# Antibody recognition of a strand-and-loop surface on a small zinc finger protein

A surface that mixes charged side chains, small nonpolar patches and exposed backbone poses a problem of balance, because a binder must cover the nonpolar atoms without stranding polar groups away from water. The small CPxCG-related zinc finger protein from Syntrophomonadaceae presented such a surface to an antibody Fv. All complexes described here were modeled, and every binding outcome was a prediction rather than a measurement.

Target sequence: MAISDDLAYELAYLSANGLDLEWSDMVCPDCGSKLTVIAVNDNRVPDFEVVICPVCEAQVKRIRADIGYRIAEIKTSAP

Starting Fv: VH: EVKLVESGPELKKPGETVKISCKASGFTITDHDMNWVKQAPGKGLKWMGWINARTGKPTYADDFKGRFAFSLETSASTAYLQINNLKNEDTATYFCARVSVEDGAMVYWGQGTTLTVSS VL: DIVMTQAPATLSVTPGDRVSLSCRASQSVYKQLYWYQQKSHESPRLLLKYISQLASGIPSRFSGSGSGSDFTLTINSVEPEDVGMYYCQNTWDEPETFGGGTKLEIK

Backbone model:
Amino acid sequence: MAISDDLAYELAYLSANGLDLEWSDMVCPDCGSKLTVIAVNDNRVPDFEVVICPVCEAQVKRIRADIGYRIAEIKTSAP
Amino acid sequence: EVKLVESGPELKKPGETVKISCKASGFTITDHDMNWVKQAPGKGLKWMGWINARTGKPTYADDFKGRFAFSLETSASTAYLQINNLKNEDTATYFCARVSVEDGAMVYWGQGTTLTVSS
Amino acid sequence: DIVMTQAPATLSVTPGDRVSLSCRASQSVYKQLYWYQQKSHESPRLLLKYISQLASGIPSRFSGSGSGSDFTLTINSVEPEDVGMYYCQNTWDEPETFGGGTKLEIK
Repeated sequence: MAISDDLAYELAYLSANGLDLEWSDMVCPDCGSKLTVIAVNDNRVPDFEVVICPVCEAQVKRIRADIGYRIAEIKTSAP
Repeated sequence: EVKLVESGPELKKPGETVKISCKASGFTITDHDMNWVKQAPGKGLKWMGWINARTGKPTYADDFKGRFAFSLETSASTAYLQINNLKNEDTATYFCARVSVEDGAMVYWGQGTTLTVSS
Repeated sequence: DIVMTQAPATLSVTPGDRVSLSCRASQSVYKQLYWYQQKSHESPRLLLKYISQLASGIPSRFSGSGSGSDFTLTINSVEPEDVGMYYCQNTWDEPETFGGGTKLEIK
């Protein structure tokens, strides 16, 4: 599993409470870490967040995230 | 190997509808978002938007809100671009493209579908 | 929207020349700047990722530099096979806009 059990439970809780989850995969431009980012939206007032790499603290990308985002490092290669 | 194969050329009249397909192989289509890019004859590349592979939710650049629709048929490993109420300005080559996780960029491109809209 | 402006529109060169192609963003795109090459009748090919990192299989005569909103693609010694269009792309914010392109041609 690419994300921890704790994170998976939190995401399930957020979804069950009607929040919209938008998953994106990204690569940190500074350290090359592969990242899964989950934007959390209530779809009321648009807000934006800058994704910060949890490994090297680089600014990765600006995304829409009304409430906030969650992030996890993914390890192995993909096709 | 990752491959994207688009449907063949289309010749249409204004007001008609076209549906361009992009068949994926070498990966599971629900694991990777699909981007669409327009290139009018003699012009540059124009990003149209993308469809989220997990949710099937499309995102469109402003110029492509309205008459354009992205969709997925996961059982056929195929992404679709539909254009309703065709206009002469829709004449272009349309590419599907997938981001490579290793590069963070659109590395895998379809061969392009040429659409000609002629009154 | 972030506007990507490329210059020159056309660049006519002799093989062996060192050439530079400009790309400017209307606001900072940080390191989220990519370069693509498109040869006639082909799909685009990724050249450089994150401003300056060579994509797999790309010759070392291609290099990238710049930061923030001002970027340069350099071809150290142009080969005849380098003829085509070159596009920069912002992936910092949506829409992930392309520049208008620079056409590279041989005199």

Numbering ran sequentially along each chain. Binder residues are marked HC (heavy chain) or LC (light chain), and unmarked residues belong to the target. Each variant was built on and compared with the incumbent, the best design so far.

## LC CDR1 and the surrounding loops

After LC Y30F, predicted affinity was about the same, and the starting design remained the incumbent. Phenylalanine lay against target loop residue Gln59 as tyrosine had, suggesting that the hydroxyl contributed little.

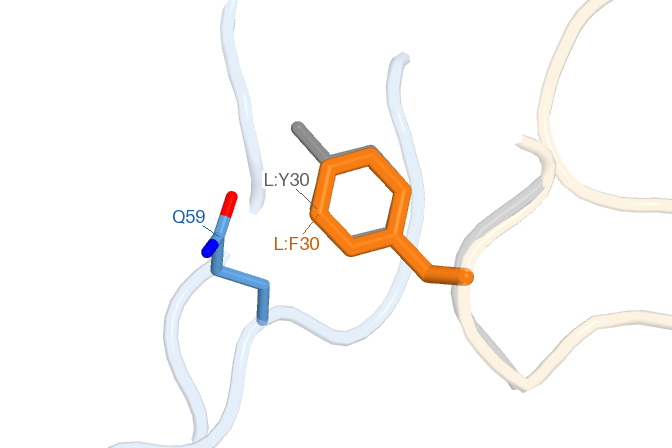
LC Y30F beside Gln59, with the old side chain gray, the new one orange and target residues blue. Dashes in these pictures mark polar contacts in a single prediction; some don't hold up in repeat predictions, and the text doesn't count them.

LC Y30S gave a binder predicted to be about as tight as the incumbent, and was not kept. Serine only grazed Gln59, while HC Arg54 gained a salt bridge to Asp25. The ring itself appeared dispensable.

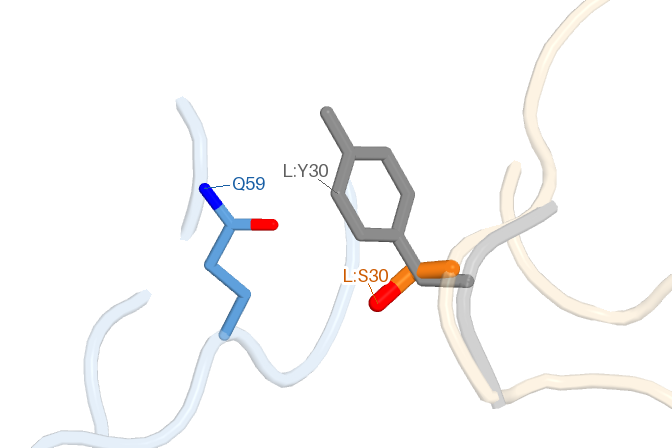
LC Y30S beside Gln59.

With LC K31T, predicted affinity fell. The lysine had rested against Pro29 and Asp30 and formed a salt bridge with the latter. The variant could not be placed reliably, plausibly because short, neutral threonine offered neither the reach nor the charge.

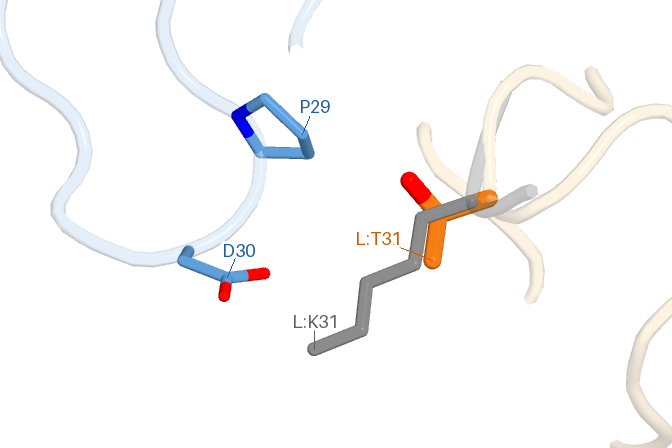
LC K31T beside Pro29 and Asp30.

After HC R54K + V101T + G104E and LC D93V, computed affinity was lower. The original residues had respectively met Trp23, met Lys34, skimmed Val27 and paired with Arg62. Valine could not sustain that ion pair, but no dependable complex emerged and no single substitution could be blamed.

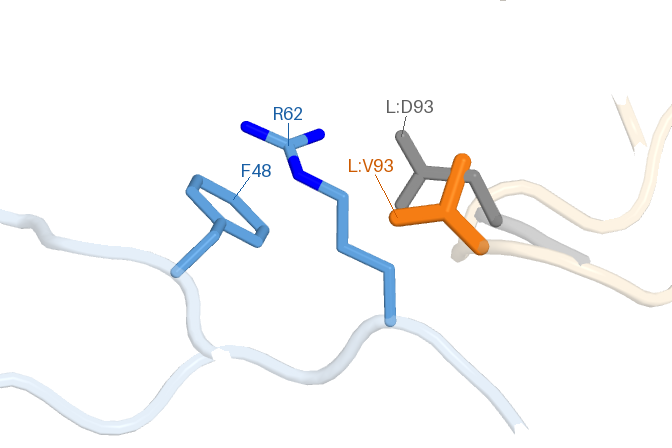
LC D93V beside Phe48 and Arg62.

HC N52Y + E102S with LC Q32W + W92M yielded a predicted looser binder, with an uncertain binding mode. HC Asn52 and LC Gln32 had hydrogen-bonded to the backbone of Trp23 and Val60, respectively, and HC Glu102 had paired with Lys34. LC Trp92 had covered Val50 and Gln59 through Arg62. Disturbing any of these might have been costly.

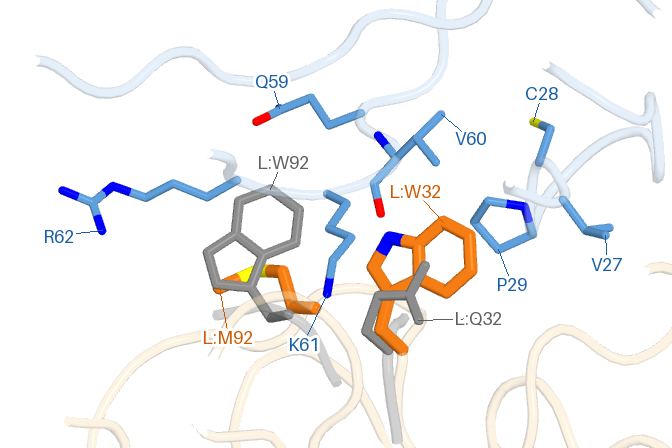
LC W92M + Q32W laid onto the earlier design's pose, with Val27 to Pro29 and Gln59 to Arg62.

## LC CDR2 and the neighboring CDRs

With LC Y50F, predicted affinity rose, and this variant became the incumbent. The CDR2 ring stayed against Val27 and Pro29 but gave up its hydrogen bond to the Val27 backbone. That bond may not have repaid the cost of stripping water from a hydroxyl at this nonpolar patch.

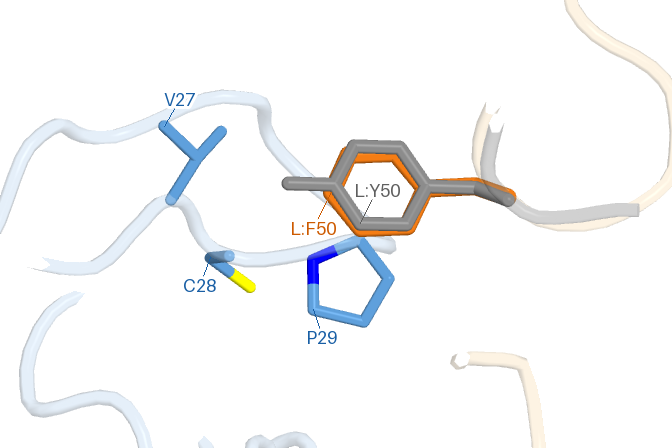
LC Y50F beside Val27, Cys28 and Pro29.

After LC F50I, modeled affinity was lower. Isoleucine retained Pro29 but lost Val27, and added contact between HC Glu102 and Lys34 did not compensate. The shorter, branched side chain apparently could not span the patch.

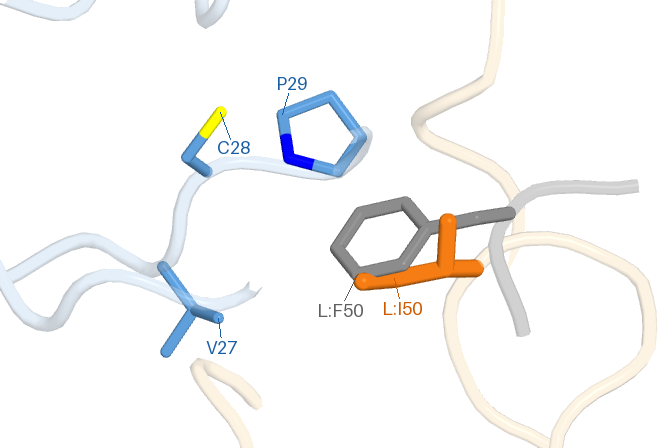
LC F50I beside Val27, Cys28 and Pro29.

HC N52T + R54S with LC Y30F + F50Y was predicted to bind far more loosely, with no reliable placement. At Gln59, LC Y30F had earlier been neutral, while LC F50Y undid the gain at Val27 and Pro29. The two HC substitutions shortened residues that had engaged Trp23 and may have deepened the loss, although neither was tested alone.

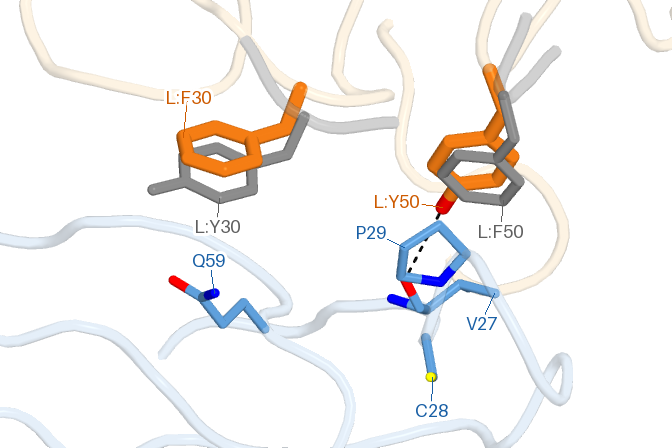
LC F50Y + Y30F with Val27, Cys28, Pro29 and Gln59.

With HC D31S, predicted affinity stayed about level, and the incumbent stood. This CDR1 aspartate had made no persistent contact, and serine only brushed Asp25. HC Val2, His32 and Arg98 picked up contacts with the target's terminal Pro79, to no evident benefit.

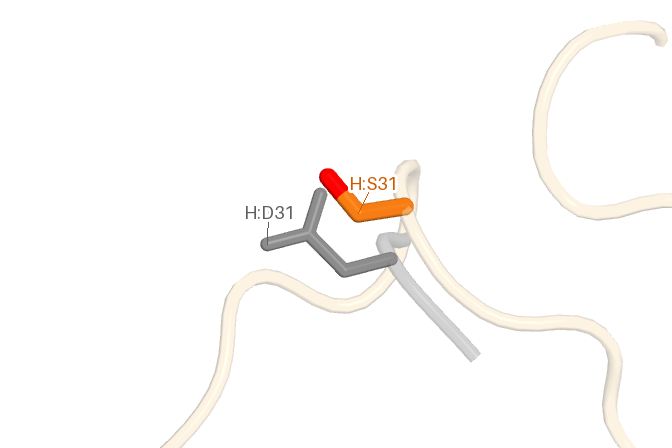
HC D31S, with no target residue close enough to be drawn.

After LC F50M, computed affinity was lower. Methionine reached both Val27 and Pro29, so the contacts alone did not explain the decline. A flexible chain may have covered them less well than a rigid, flat ring.

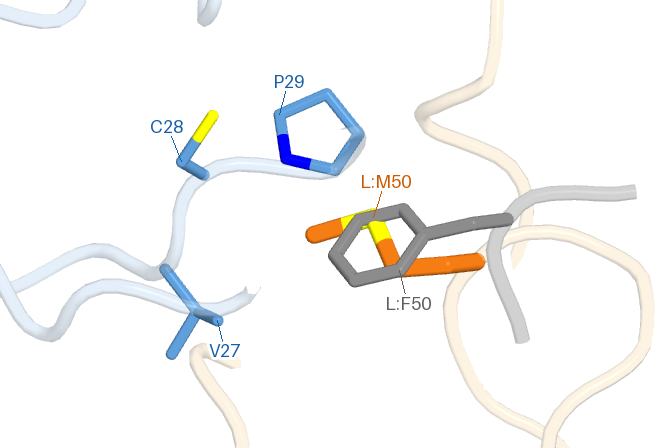
LC F50M beside Val27, Cys28 and Pro29.

LC F50W produced a binder predicted to be roughly as tight as the incumbent, so phenylalanine was retained. The indole also lay across Val27 and Pro29, consistent with a preference for an aromatic face that gained nothing from extra size.

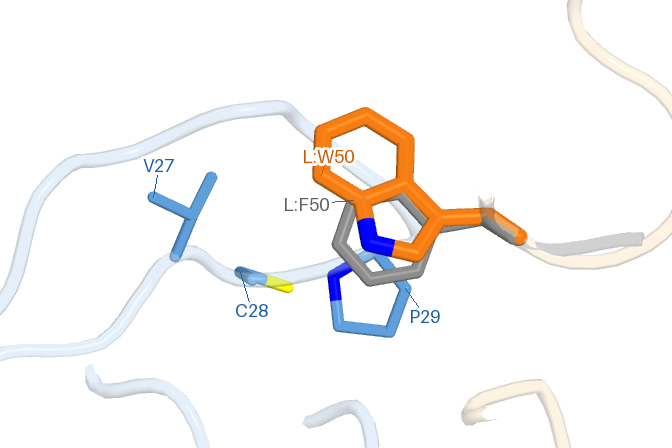
LC F50W beside Val27, Cys28 and Pro29.

With HC R54Y and LC Y30Q + F50I + Q53E, predicted affinity fell. HC Tyr54 preserved contact with Trp23, whereas LC Gln30 scarcely reached Gln59. LC Ile50 again lost Val27, and LC Glu53 lacked the glutamine's hydrogen bond to the Pro29 backbone, whose carbonyl needs a donor. LC F50I had been unfavorable alone, so the others' effects remained unresolved.

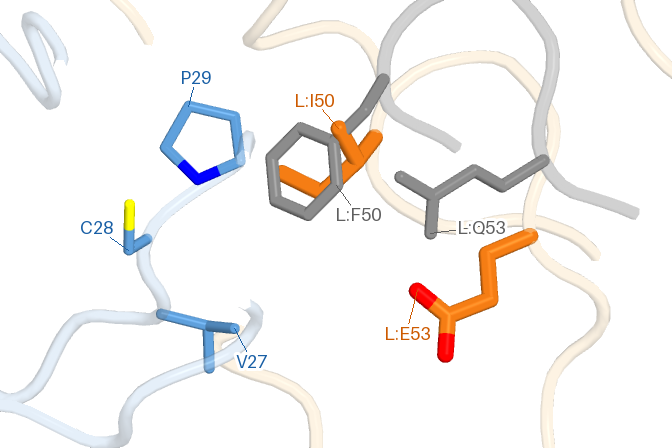
LC F50I + Q53E beside Val27, Cys28 and Pro29.

## LC CDR3 and the wider interface

After LC D93E, predicted affinity was higher, and the substitution joined LC Y50F in the incumbent. This CDR3 position kept its salt bridge to Arg62 but no longer packed against it. Hydrogen bonds also appeared from HC Arg98 to the Pro79 backbone and from HC Glu102 to Ser77. The extra methylene may have eased the ion pair's geometry, though the contacts did not establish this.

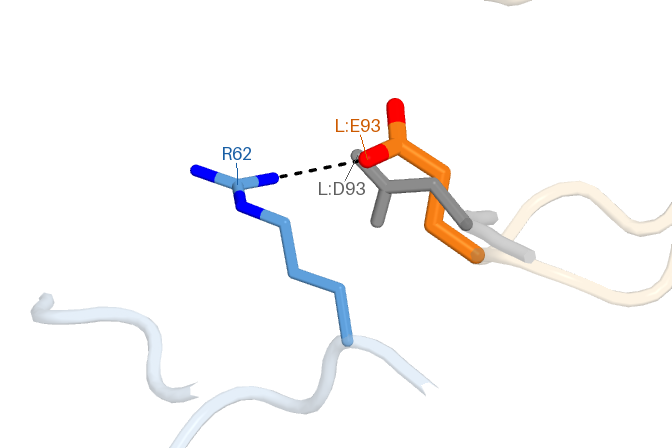
LC D93E beside Arg62.

LC F50R gave a binder predicted to be far looser. Arginine still met Val27 and Pro29, but not Cys28, which phenylalanine had touched in this incumbent, and the hydrogen bonds to Ser77 and Pro79 disappeared. Placing a charge against a nonpolar patch probably carried a heavy desolvation cost.

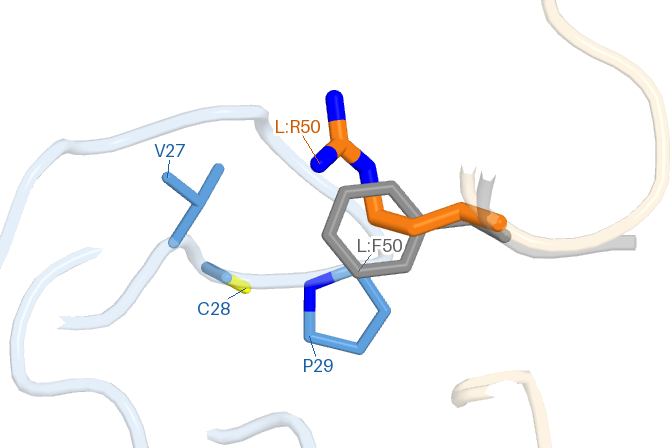
LC F50R beside Val27, Cys28 and Pro29.

With HC D31S + M34I + M106E and LC Y30S, predicted affinity rose greatly, and all four substitutions were carried forward. None of the new HC residues held a lasting target contact, and LC Ser30 largely relinquished Gln59. However, HC Val101 in CDR3 now lay along Asp25, Met26 and Val27, while the bonds to Ser77 and Pro79 were lost. Both serine substitutions had been neutral singly in earlier designs, so an indirect reshaping of CDR3 by HC Ile34 or Glu106 was plausible, but neither was isolated.

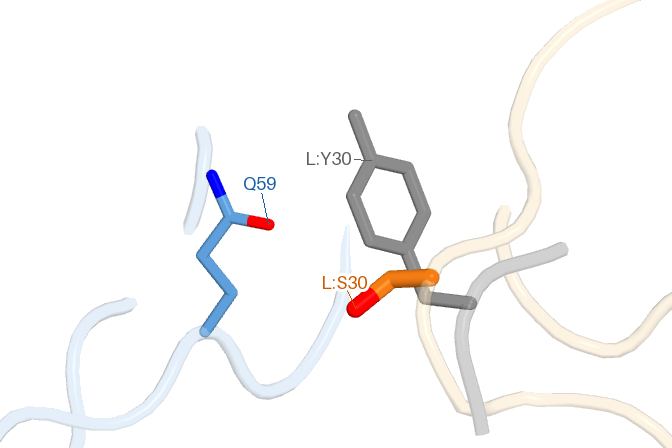
LC Y30S beside Gln59.

After HC R54L and LC F50H + Q53Y + W92D, computed affinity was far lower, and the models gave no trustworthy complex. HC Arg54 had contacted Trp23 and paired with Asp25, which leucine could not do ionically. The LC substitutions put a more polar ring at the Val27 and Pro29 site, removed the amide that had bonded to Pro29, and exchanged the broad indole over Val50 and Gln59 through Arg62 for a small acid. Their separate costs were unknown.

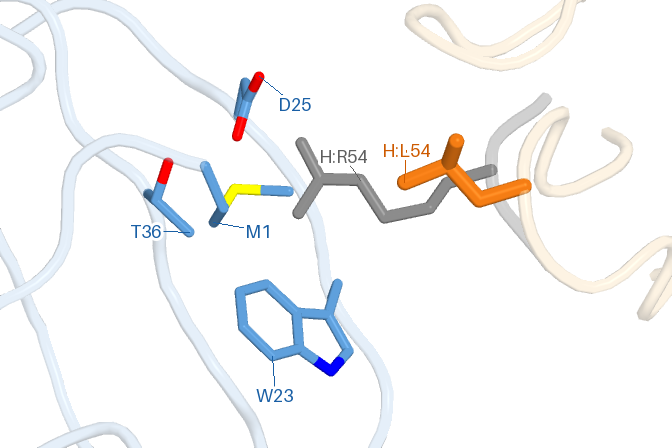
HC R54L laid onto the earlier design's pose, with Met1, Trp23, Asp25 and Thr36.

HC S31I with LC K31R + F50I + E96Q was predicted to be a much looser binder, and its position on the target shifted. HC residue 31 stayed out of contact. LC Arg31 kept the Asp30 salt bridge but lost the lysine's packing, LC Ile50 lost Val27, and neutral LC Gln96 gave up the salt bridge to Lys61. These losses may have compounded one another.

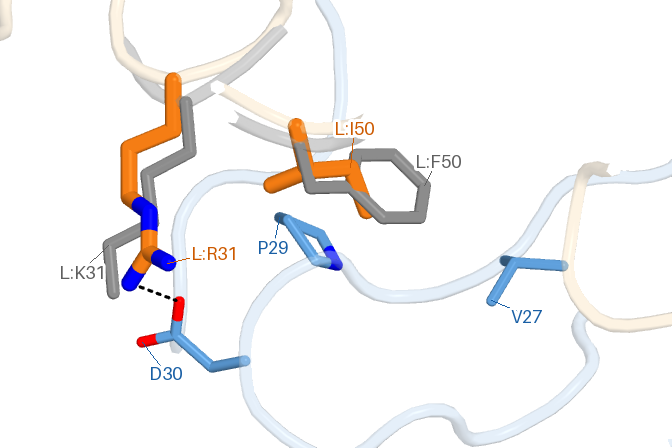
LC K31R + F50I with Val27, Pro29 and Asp30.

With HC K57I, predicted affinity stayed about where it was, and the incumbent was retained. Isoleucine abandoned this CDR2 position's salt bridge to Glu22 and found no replacement, suggesting that the ion pair contributed little.

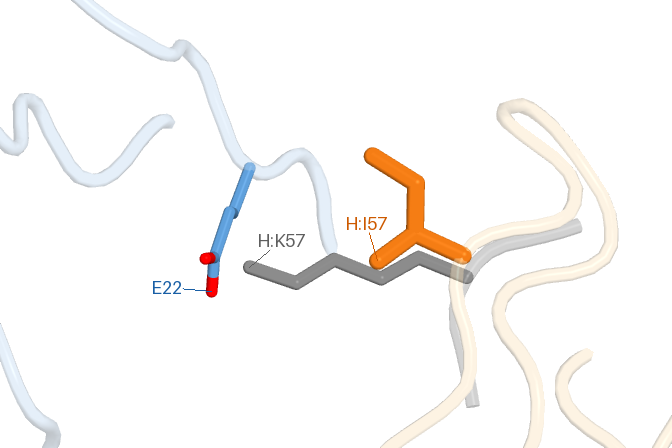
HC K57I beside Glu22.

## What the surface favored

The best design carried HC D31S + M34I + M106E and LC Y30S + Y50F + D93E. Its interface was modeled with confidence, and it was predicted to bind far better than the starting Fv.

Final Fv: VH: EVKLVESGPELKKPGETVKISCKASGFTITSHDINWVKQAPGKGLKWMGWINARTGKPTYADDFKGRFAFSLETSASTAYLQINNLKNEDTATYFCARVSVEDGAEVYWGQGTTLTVSS VL: DIVMTQAPATLSVTPGDRVSLSCRASQSVSKQLYWYQQKSHESPRLLLKFISQLASGIPSRFSGSGSGSDFTLTINSVEPEDVGMYYCQNTWEEPETFGGGTKLEIK

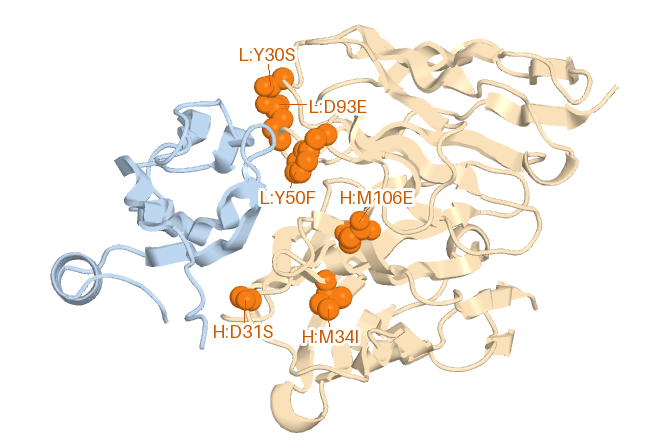
The final complex, with the target pale blue, the binder pale orange and side chains that differ from the start shown as orange spheres.

The predictions favored an aromatic ring without a hydroxyl at LC 50, either phenylalanine or tryptophan, over Val27 and Pro29. They also favored lysine at LC 31 opposite Asp30, and glutamate over aspartate at LC 93 opposite Arg62. LC 30 tolerated a small residue, and HC 57 did not need its charge. HC Ile34 and Glu106 were supported only as part of their combination, which brought nonpolar HC Val101 against Asp25 through Val27.

Other positions appeared worth preserving, although they were changed only in groups. LC Trp92 supplied a broad aromatic surface, and LC Glu96 and HC Glu102 supplied acids for Lys61 and Lys34. HC Arg54 served both Trp23 and Asp25, while the amides of HC Asn52, LC Gln32 and LC Gln53 bonded to target backbone. The predictions argued against aliphatic or, especially, positively charged side chains at LC 50, against a short neutral residue at LC 31, and against replacing several of these contact residues at once.